A lysine ends the target's chain, and in the starting model it pairs with a glutamate of the antibody and lies against nonpolar side chains. The target is the alpha subunit of a bacterial acetyl/propionyl-CoA carboxylase, or one domain of it, and the binder is an antibody Fv. Every structure and binding effect here is computed, and none has been measured.

Target sequence: MEKEGNKMIGSVLSPMPGIITEIFVQVGDKVNTEDELMILEAMKMENPIVAPVPGTVLEIKVAVQEHVQSDQVLVVIK

Starting binder: VH: QVQLVQSGAEVKKPGSSVKVSCKASGGTSSNYIISWVRQAPGQGLEWMGGIYLSPGYTNYAQKFQGRVTITADESTSTAYMELSSLRSEDTAVYYCAREDIWDDGFAMDVWGKGTTVTVSS VL: QSVLTQPPSVSAAPGQKVTISCSGSSSNIGRWGASWYQQLPGTAPKLLIYDNNKRPSGIPDRFSGSKSGTSATLGITGLQTGDEADYYCGTVDLDLDGGWVFGGGTKLTVL

This is the structural model for those sequences.
Amino acid sequence: MEKEGNKMIGSVLSPMPGIITEIFVQVGDKVNTEDELMILEAMKMENPIVAPVPGTVLEIKVAVQEHVQSDQVLVVIK
Amino acid sequence: QVQLVQSGAEVKKPGSSVKVSCKASGGTSSNYIISWVRQAPGQGLEWMGGIYLSPGYTNYAQKFQGRVTITADESTSTAYMELSSLRSEDTAVYYCAREDIWDDGFAMDVWGKGTTVTVSS
Amino acid sequence: QSVLTQPPSVSAAPGQKVTISCSGSSSNIGRWGASWYQQLPGTAPKLLIYDNNKRPSGIPDRFSGSKSGTSATLGITGLQTGDEADYYCGTVDLDLDGGWVFGGGTKLTVL
Repeated sequence: MEKEGNKMIGSVLSPMPGIITEIFVQVGDKVNTEDELMILEAMKMENPIVAPVPGTVLEIKVAVQEHVQSDQVLVVIK
Repeated sequence: QVQLVQSGAEVKKPGSSVKVSCKASGGTSSNYIISWVRQAPGQGLEWMGGIYLSPGYTNYAQKFQGRVTITADESTSTAYMELSSLRSEDTAVYYCAREDIWDDGFAMDVWGKGTTVTVSS
Repeated sequence: QSVLTQPPSVSAAPGQKVTISCSGSSSNIGRWGASWYQQLPGTAPKLLIYDNNKRPSGIPDRFSGSKSGTSATLGITGLQTGDEADYYCGTVDLDLDGGWVFGGGTKLTVL
């Protein structure tokens, strides 16, 4: 069974609009799948943003207190 | 010991497509990226794109965006690269290579032997 | 033009030493270091050096690597005729979302 890849490799997207309240990682960190990267506050709830793949954090494109939109790139992992 | 076994040589006409396979034997599952690197005659190495075998996420070089499709079958540990709208300048040896995401630094640590694709009329 | 710059050729006599440079930028070698690949005539590339200066099992210690700033260097001592090959540096580049870039390659001739 063959799967076509998703163009989102290397990019961790926001699932919804909200505010980044905490960032747990820095550039250069090794992460595993499901490791918590940051907290997105949306709809009065804290939503952990987790790594979808293992790899190295190449870039963090947002800051604490930044307002983000759905599908906005938050972190690049490779 | 991991080996990457690629499909055989292809002779293609301009405007057609080619799909090259790369099977990992002895490899582990979701910890690897398979990258595709081509080398035209007398030329250097050119990265085309890569895929995580699980869950199948891809990254493509901008030059090949829209013409290359990289896919994987996790159950057989096989990656595929399909290049469409072939031109004579696509004549090259196409390599697959493994990237181990847990080792220090970034490196392609295992390479296939290459698949020669010749595009001629 | 390659993103990573290597000399097109180098040469030296058997037993001598050569170095091969690879000049990059802060978005690639400066941040992520480099790996080096040997391509013997008619064969696939083979990993020679990773993470700037580390050797995979089976690579002799006469091959060495280093990084300074945004540049990487491959060193080969005790040159042998079997070392005649093309040598490539490679790394990932942040400006390409972790895509790979390679140097243009350096042809080593042992005379």

Numbering runs sequentially along each chain. H: and L: mark the binder's heavy and light chains, while target residues, such as that terminal Lys78, have no prefix. Each candidate is built on the running best and compared with it.

What does phenylalanine in place of H:Tyr52, in CDR-H2, do?

Prediction: The candidate is a poorer predicted binder and is set aside. Tyrosine rests against Ile9 and Val53, whereas the mutant finds no reliable placement. Only a hydroxyl is removed, and it has no evident hydrogen bond to the target, so the contacts leave this loss unexplained.

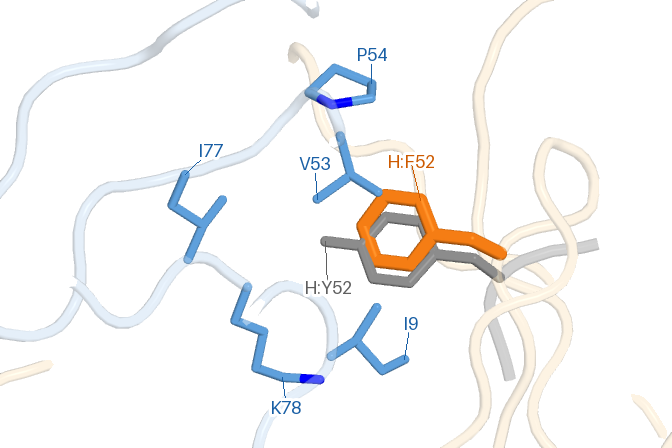
Phenylalanine in place of H:Tyr52 near Ile9 and Val53, with the old side chain gray, the new one orange and target residues blue. Each close-up shows one of several predicted models, with close polar atoms joined by dashes; some don't hold up in repeat predictions, and the text doesn't count them.

How does aspartate in place of H:Asn59, also in CDR-H2, fare?

Prediction: Computed binding is about the same, and the running best stands. Both similarly shaped side chains lie against Ile9, and the new charge finds no partner. H:Tyr52 adds contact with Pro54, to no clear benefit.

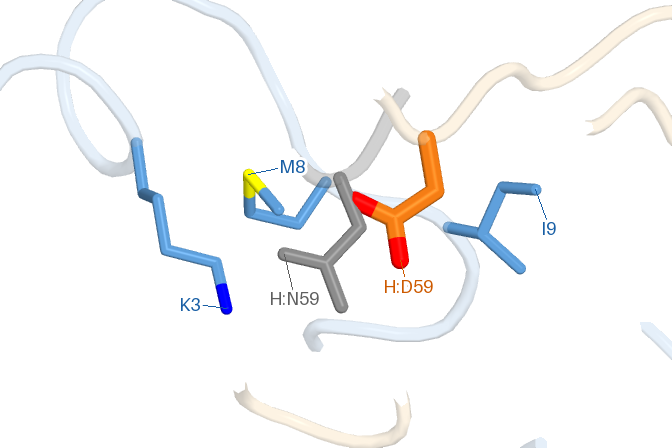
Aspartate in place of H:Asn59, with Lys3, Met8 and Ile9.

What follows from tryptophan in place of L:Asp97, in CDR-L3?

Prediction: The candidate is predicted to bind more tightly and becomes the running best. Aspartate only grazes Leu58 and Val76, while tryptophan spreads over Met8, Lys61, Val73 and Val76. A broad ring probably suits this largely nonpolar patch better than a short acid. H:Trp102 also gains contact with Lys30.

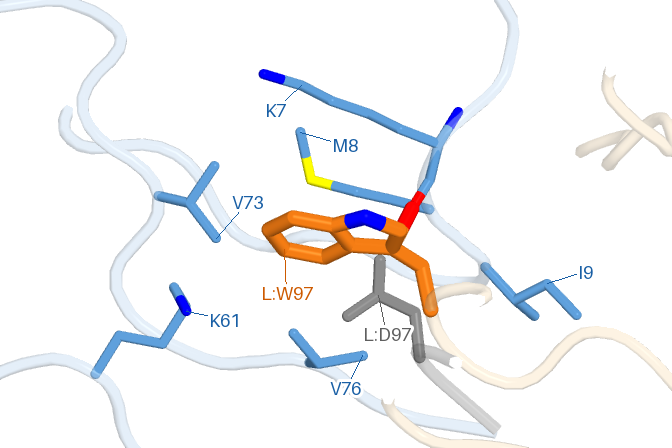
Tryptophan in place of L:Asp97, with Met8, Lys61, Val73 and Val76.

What about phenylalanine in place of both H:Tyr52 and H:Pro55, with proline in place of L:Leu94 in CDR-L3?

Prediction: The candidate performs about equally in silico and is not kept. H:Phe52 holds Val53 and Pro54 but loses Ile9, which H:Tyr57 picks up. H:Phe55 adds Pro54 to its Val53 contact. L:Pro94 gives up leucine's packing on Leu58 and Glu59, only brushing the latter. Gains and losses may cancel, and phenylalanine at H:52 is evidently tolerated in this company.

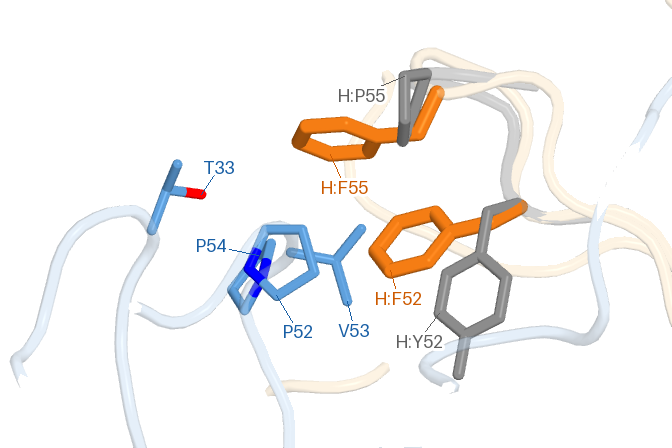
Phenylalanine in place of H:Tyr52 and H:Pro55 near Val53 and Pro54, with the old binder laid onto the new pose.

Does phenylalanine in place of L:Trp32, in CDR-L1, change anything?

Prediction: There is no clear predicted change, so tryptophan stays. Either ring covers Leu58, suggesting that the smaller aromatic supplies enough surface here.

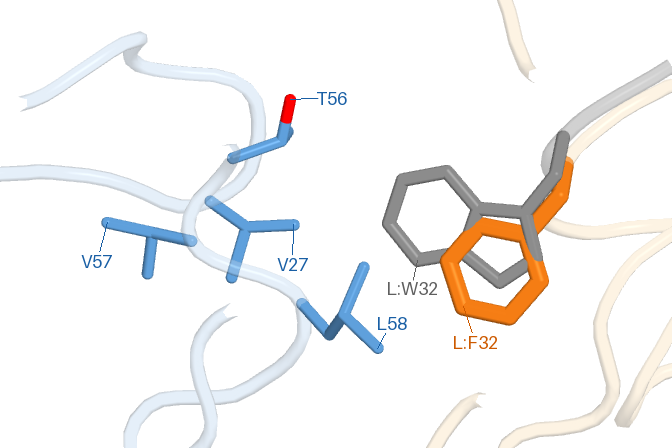
Phenylalanine in place of L:Trp32, with Val27 and Leu58.

What comes of aspartate in place of H:Asn31, in CDR-H1, with alanine in place of H:Thr58, in CDR-H2?

Prediction: The pair brings a predicted gain and is carried forward. Neither old residue touches the target consistently in the running best. H:Asp31 now skims Pro54, and H:Ala58 skims Gly5. Such light contacts hardly explain the gain, and neither mutation can be credited alone.

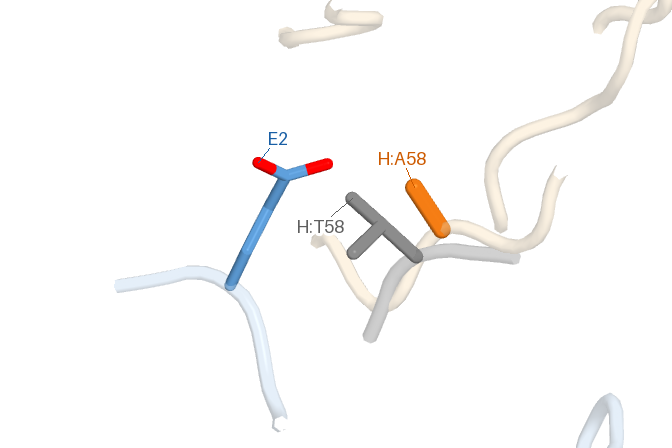
Alanine in place of H:Thr58, with Glu2.

How does leucine in place of H:Asp103, in CDR-H3, compare?

Prediction: Predicted binding holds roughly level, and the mutation is not adopted. Both residues hydrogen-bond to Lys30 through their backbone, which may be why such different side chains serve equally. H:Trp102 loses contact with Val31 at no apparent cost.

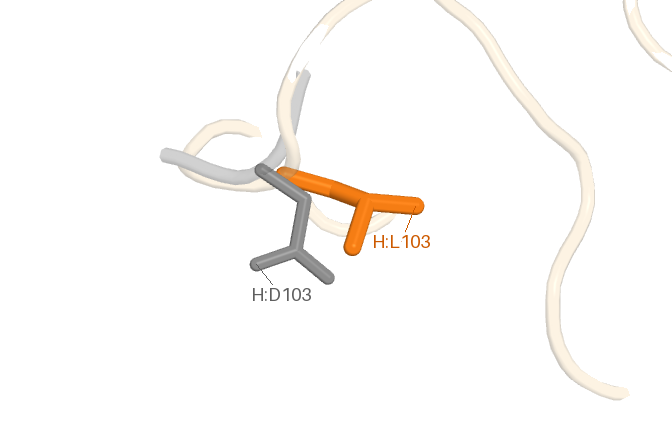
Leucine in place of H:Asp103, with no target residue close enough to be drawn.

What is the effect of phenylalanine in place of L:Val92, in CDR-L3?

Prediction: A large predicted loss leaves the running best unchanged. Valine just reaches Lys78, while phenylalanine presses on Lys78 and Leu58, and the binder shifts. L:Arg31 gains a hydrogen bond to the Leu58 backbone, but H:Ile101 and H:Asp103 lose their backbone bonds to Lys30, and H:Phe106 leaves Thr56. The ring seems to win local contact by displacing CDR-H3.

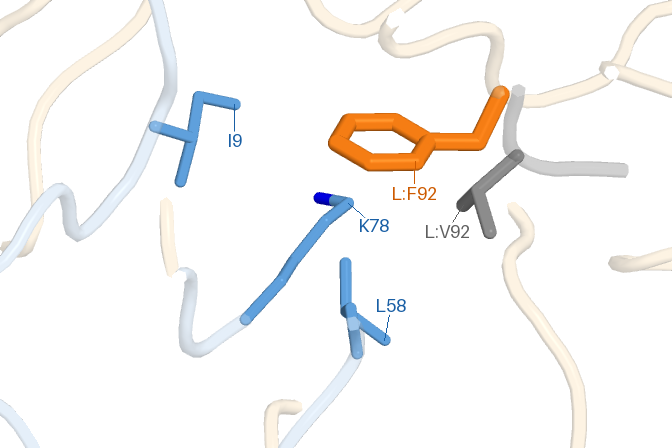
Phenylalanine in place of L:Val92, with Ile9, Leu58 and Lys78.

What happens with tryptophan in place of H:Tyr52 and leucine in place of L:Gly98, in CDR-L3?

Prediction: The candidate is predicted to bind far more weakly and is dropped. Beforehand, tyrosine covers Ile9, Val53 and Pro54, and the glycine backbone hydrogen-bonds to Lys78. Afterward, the model cannot settle on a pose. Both mutations add bulk, so crowding is plausible, but their effects cannot be separated.

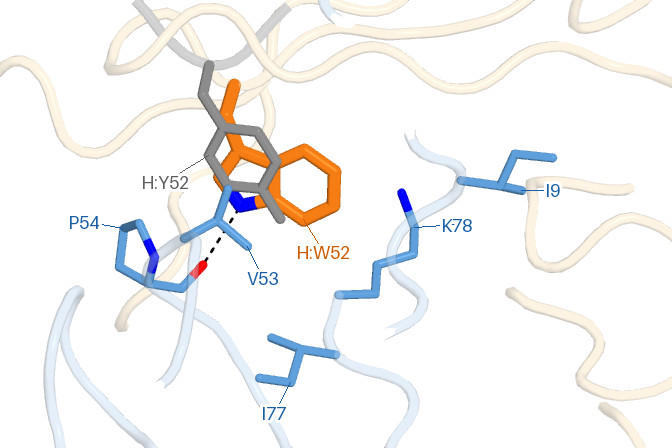
Tryptophan in place of H:Tyr52, with Ile9, Val53, Pro54 and Lys78.

Where does threonine in place of H:Ile101, in CDR-H3, lead?

Prediction: It underperforms in silico, so isoleucine remains. Isoleucine sits on Pro54 while its backbone bonds to Lys30, and threonine makes only glancing contact with either. Neighboring H:Trp102 loses Lys30, Val31 and Pro54. A polar side chain may seat this loop less well against the proline ring.

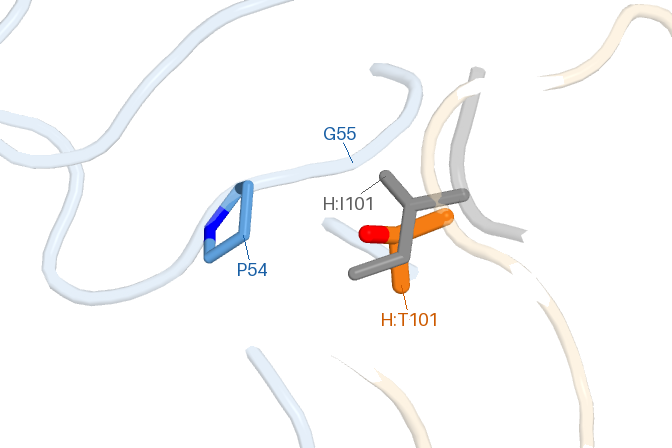
Threonine in place of H:Ile101, with Pro54 and Gly55.

What does glutamine in place of H:Pro55 bring?

Prediction: The mutation is predicted to stabilize the complex and joins the running best. Proline contacts Val53, whereas glutamine reaches Pro54 too, and H:Ile33 gains contact with Lys78. Longer reach or a freer backbone may help. Phenylalanine also reached Pro54 without a net gain, though other mutations accompanied it.

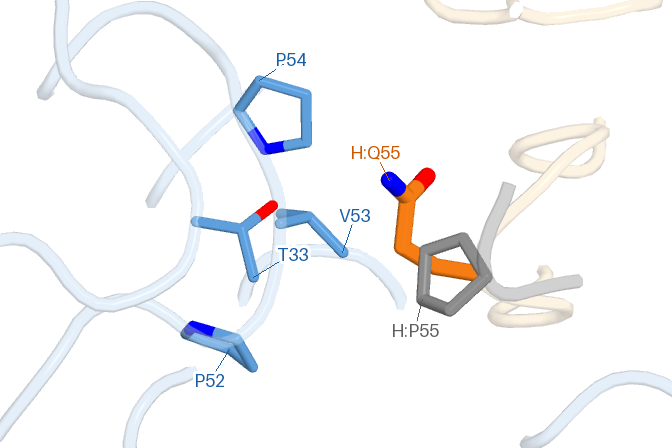
Glutamine in place of H:Pro55, with Thr33, Val53 and Pro54.

How do asparagine in place of H:Asp31, proline in place of H:Gln55 and phenylalanine in place of L:Trp32 fare together?

Prediction: They make a poorer predicted binder, and none is kept. H:Asn31 brushes Asn32 as well as Pro54, and L:Phe32 still covers Leu58. H:Pro55 trades glutamine's packing on Val53 and Pro54 for a faint touch on Pro52, and H:Ile33 leaves Lys78. Since glutamine alone outperformed proline in silico, that reversal probably contributes.

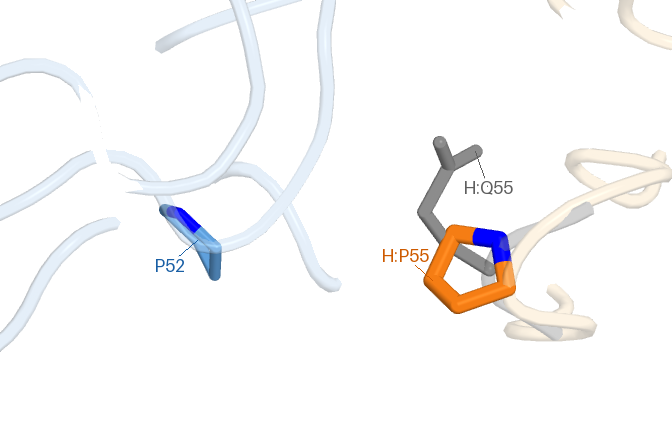
Proline in place of H:Gln55 near Pro52, with the old binder laid onto the new pose.

What results from glutamate in place of L:Gly98?

Prediction: The candidate underperforms badly in silico, and glycine stays. Glycine's backbone bonds to Lys78, but with glutamate no dependable pose emerges, despite a charge complementary to lysine. Together with the earlier leucine candidate, this suggests little room for a side chain, or a backbone shape that favors glycine.

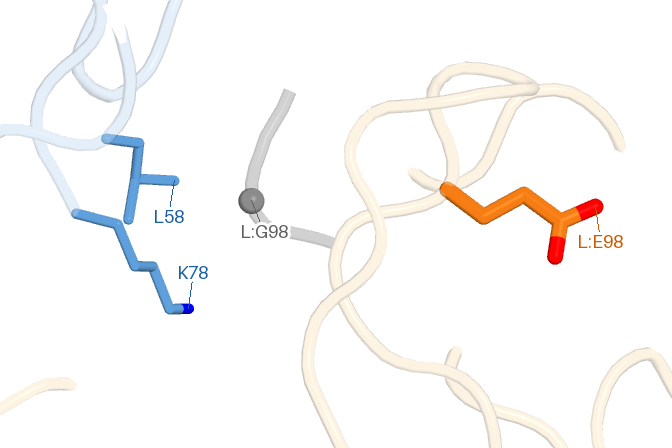
Glutamate in place of L:Gly98 near Leu58 and Lys78, with the variant laid onto the earlier design's pose.

What about threonine in place of H:Ala58, proline in place of H:Ile101 and leucine in place of L:Trp97?

Prediction: The combination is predicted to destabilize the complex and is set aside. Alanine contacts Gly5 and bonds to the Asn6 backbone, while threonine keeps Gly5 and hydrogen-bonds to the backbones of Gly5, Lys7 and Ile9. H:Pro101 preserves the Lys30 and Pro54 contacts. L:Leu97 keeps Val76 but loses Val73, and H:Gln55 leaves Pro54. Lost packing may outweigh the added hydrogen bonds, though no single mutation can be blamed.

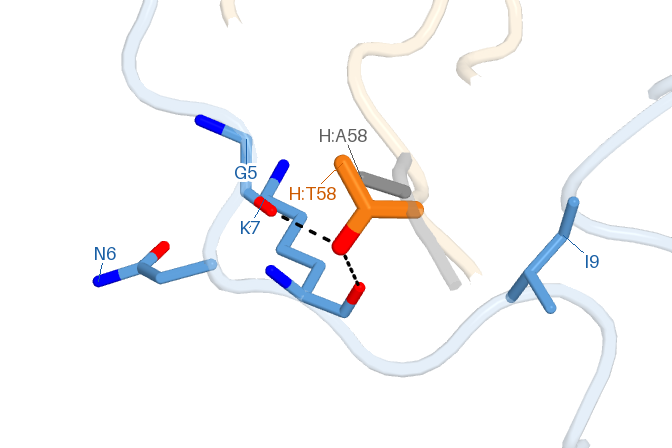
Threonine in place of H:Ala58, with Gly5, Asn6, Lys7 and Ile9.

What follows from phenylalanine in place of H:Leu53, in CDR-H2, histidine in place of H:Asn59 and valine in place of H:Ile101?

Prediction: This candidate outperforms the running best in silico and replaces it. H:53 has no consistent target contact before or after, H:His59 retains Ile9, and H:Val101 retains both Pro54 and the backbone bond to Lys30. H:Asp31 settles onto Pro54. So little changes that the source of the gain is unclear. Valine is shaped like threonine yet preserves the contacts, supporting a nonpolar preference at H:101.

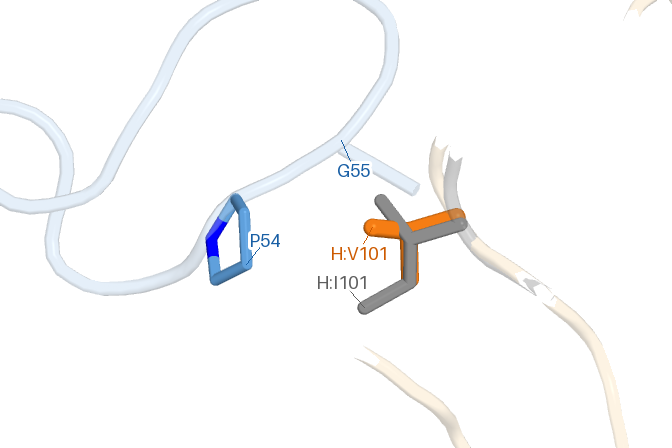
Valine in place of H:Ile101, with Pro54 and Gly55.

What does aspartate in place of H:Glu99, in CDR-H3, do?

Prediction: The result is a large predicted loss, so glutamate is retained. Glutamate forms a salt bridge with Lys78, while aspartate makes no lasting target contact. It has the same charge but is one carbon shorter, and probably cannot reach. H:Trp102 also loses Val31, and a backbone bond from L:Gly98 to Lys78 does not compensate.

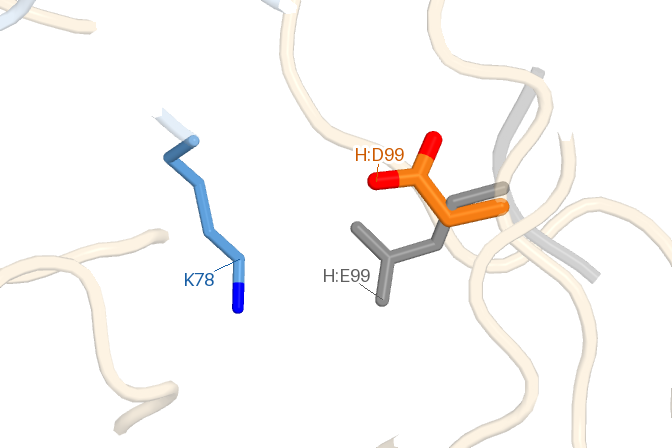
Aspartate in place of H:Glu99, with Lys78.

The best design overall carries H:Asp31, H:Phe53, H:Gln55, H:Ala58, H:His59, H:Val101 and L:Trp97. It is a far better predicted binder than the start, although its modelled interface is only moderately confident.

Final binder: VH: QVQLVQSGAEVKKPGSSVKVSCKASGGTSSDYIISWVRQAPGQGLEWMGGIYFSQGYAHYAQKFQGRVTITADESTSTAYMELSSLRSEDTAVYYCAREDVWDDGFAMDVWGKGTTVTVSS VL: QSVLTQPPSVSAAPGQKVTISCSGSSSNIGRWGASWYQQLPGTAPKLLIYDNNKRPSGIPDRFSGSKSGTSATLGITGLQTGDEADYYCGTVDLDLWGGWVFGGGTKLTVL

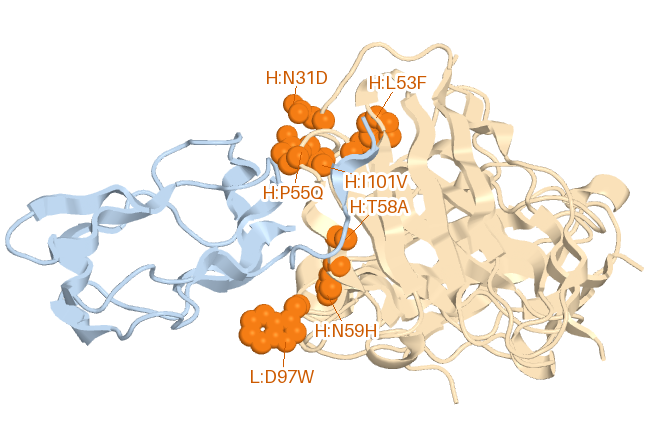
The whole final complex, with the target pale blue, the binder pale orange and side chains that differ from the start as orange spheres.

The predictions favor a binder that meets Lys78 with the full reach of glutamate at H:99, with H:Ile33, H:Tyr52, H:Phe106 and a compact L:Val92 packed around it and glycine kept at L:98. Along Val53 and Pro54, they favor tyrosine at H:52, glutamine at H:55, which also hydrogen-bonds to Thr33 in the final model, and a branched nonpolar residue at H:101 beside H:Trp102. Lys30 is held by the CDR-H3 backbone, leaving some side-chain freedom at H:103. The Val73 and Val76 patch suits a broad aromatic at L:97, while either tested ring at L:32 serves Leu58.

The predictions disfavor a shorter acid at H:99, threonine at H:101, a bulky ring at L:92 and a side chain at L:98. Added contact is worth little in these models if it pulls CDR-H3 away from Lys30.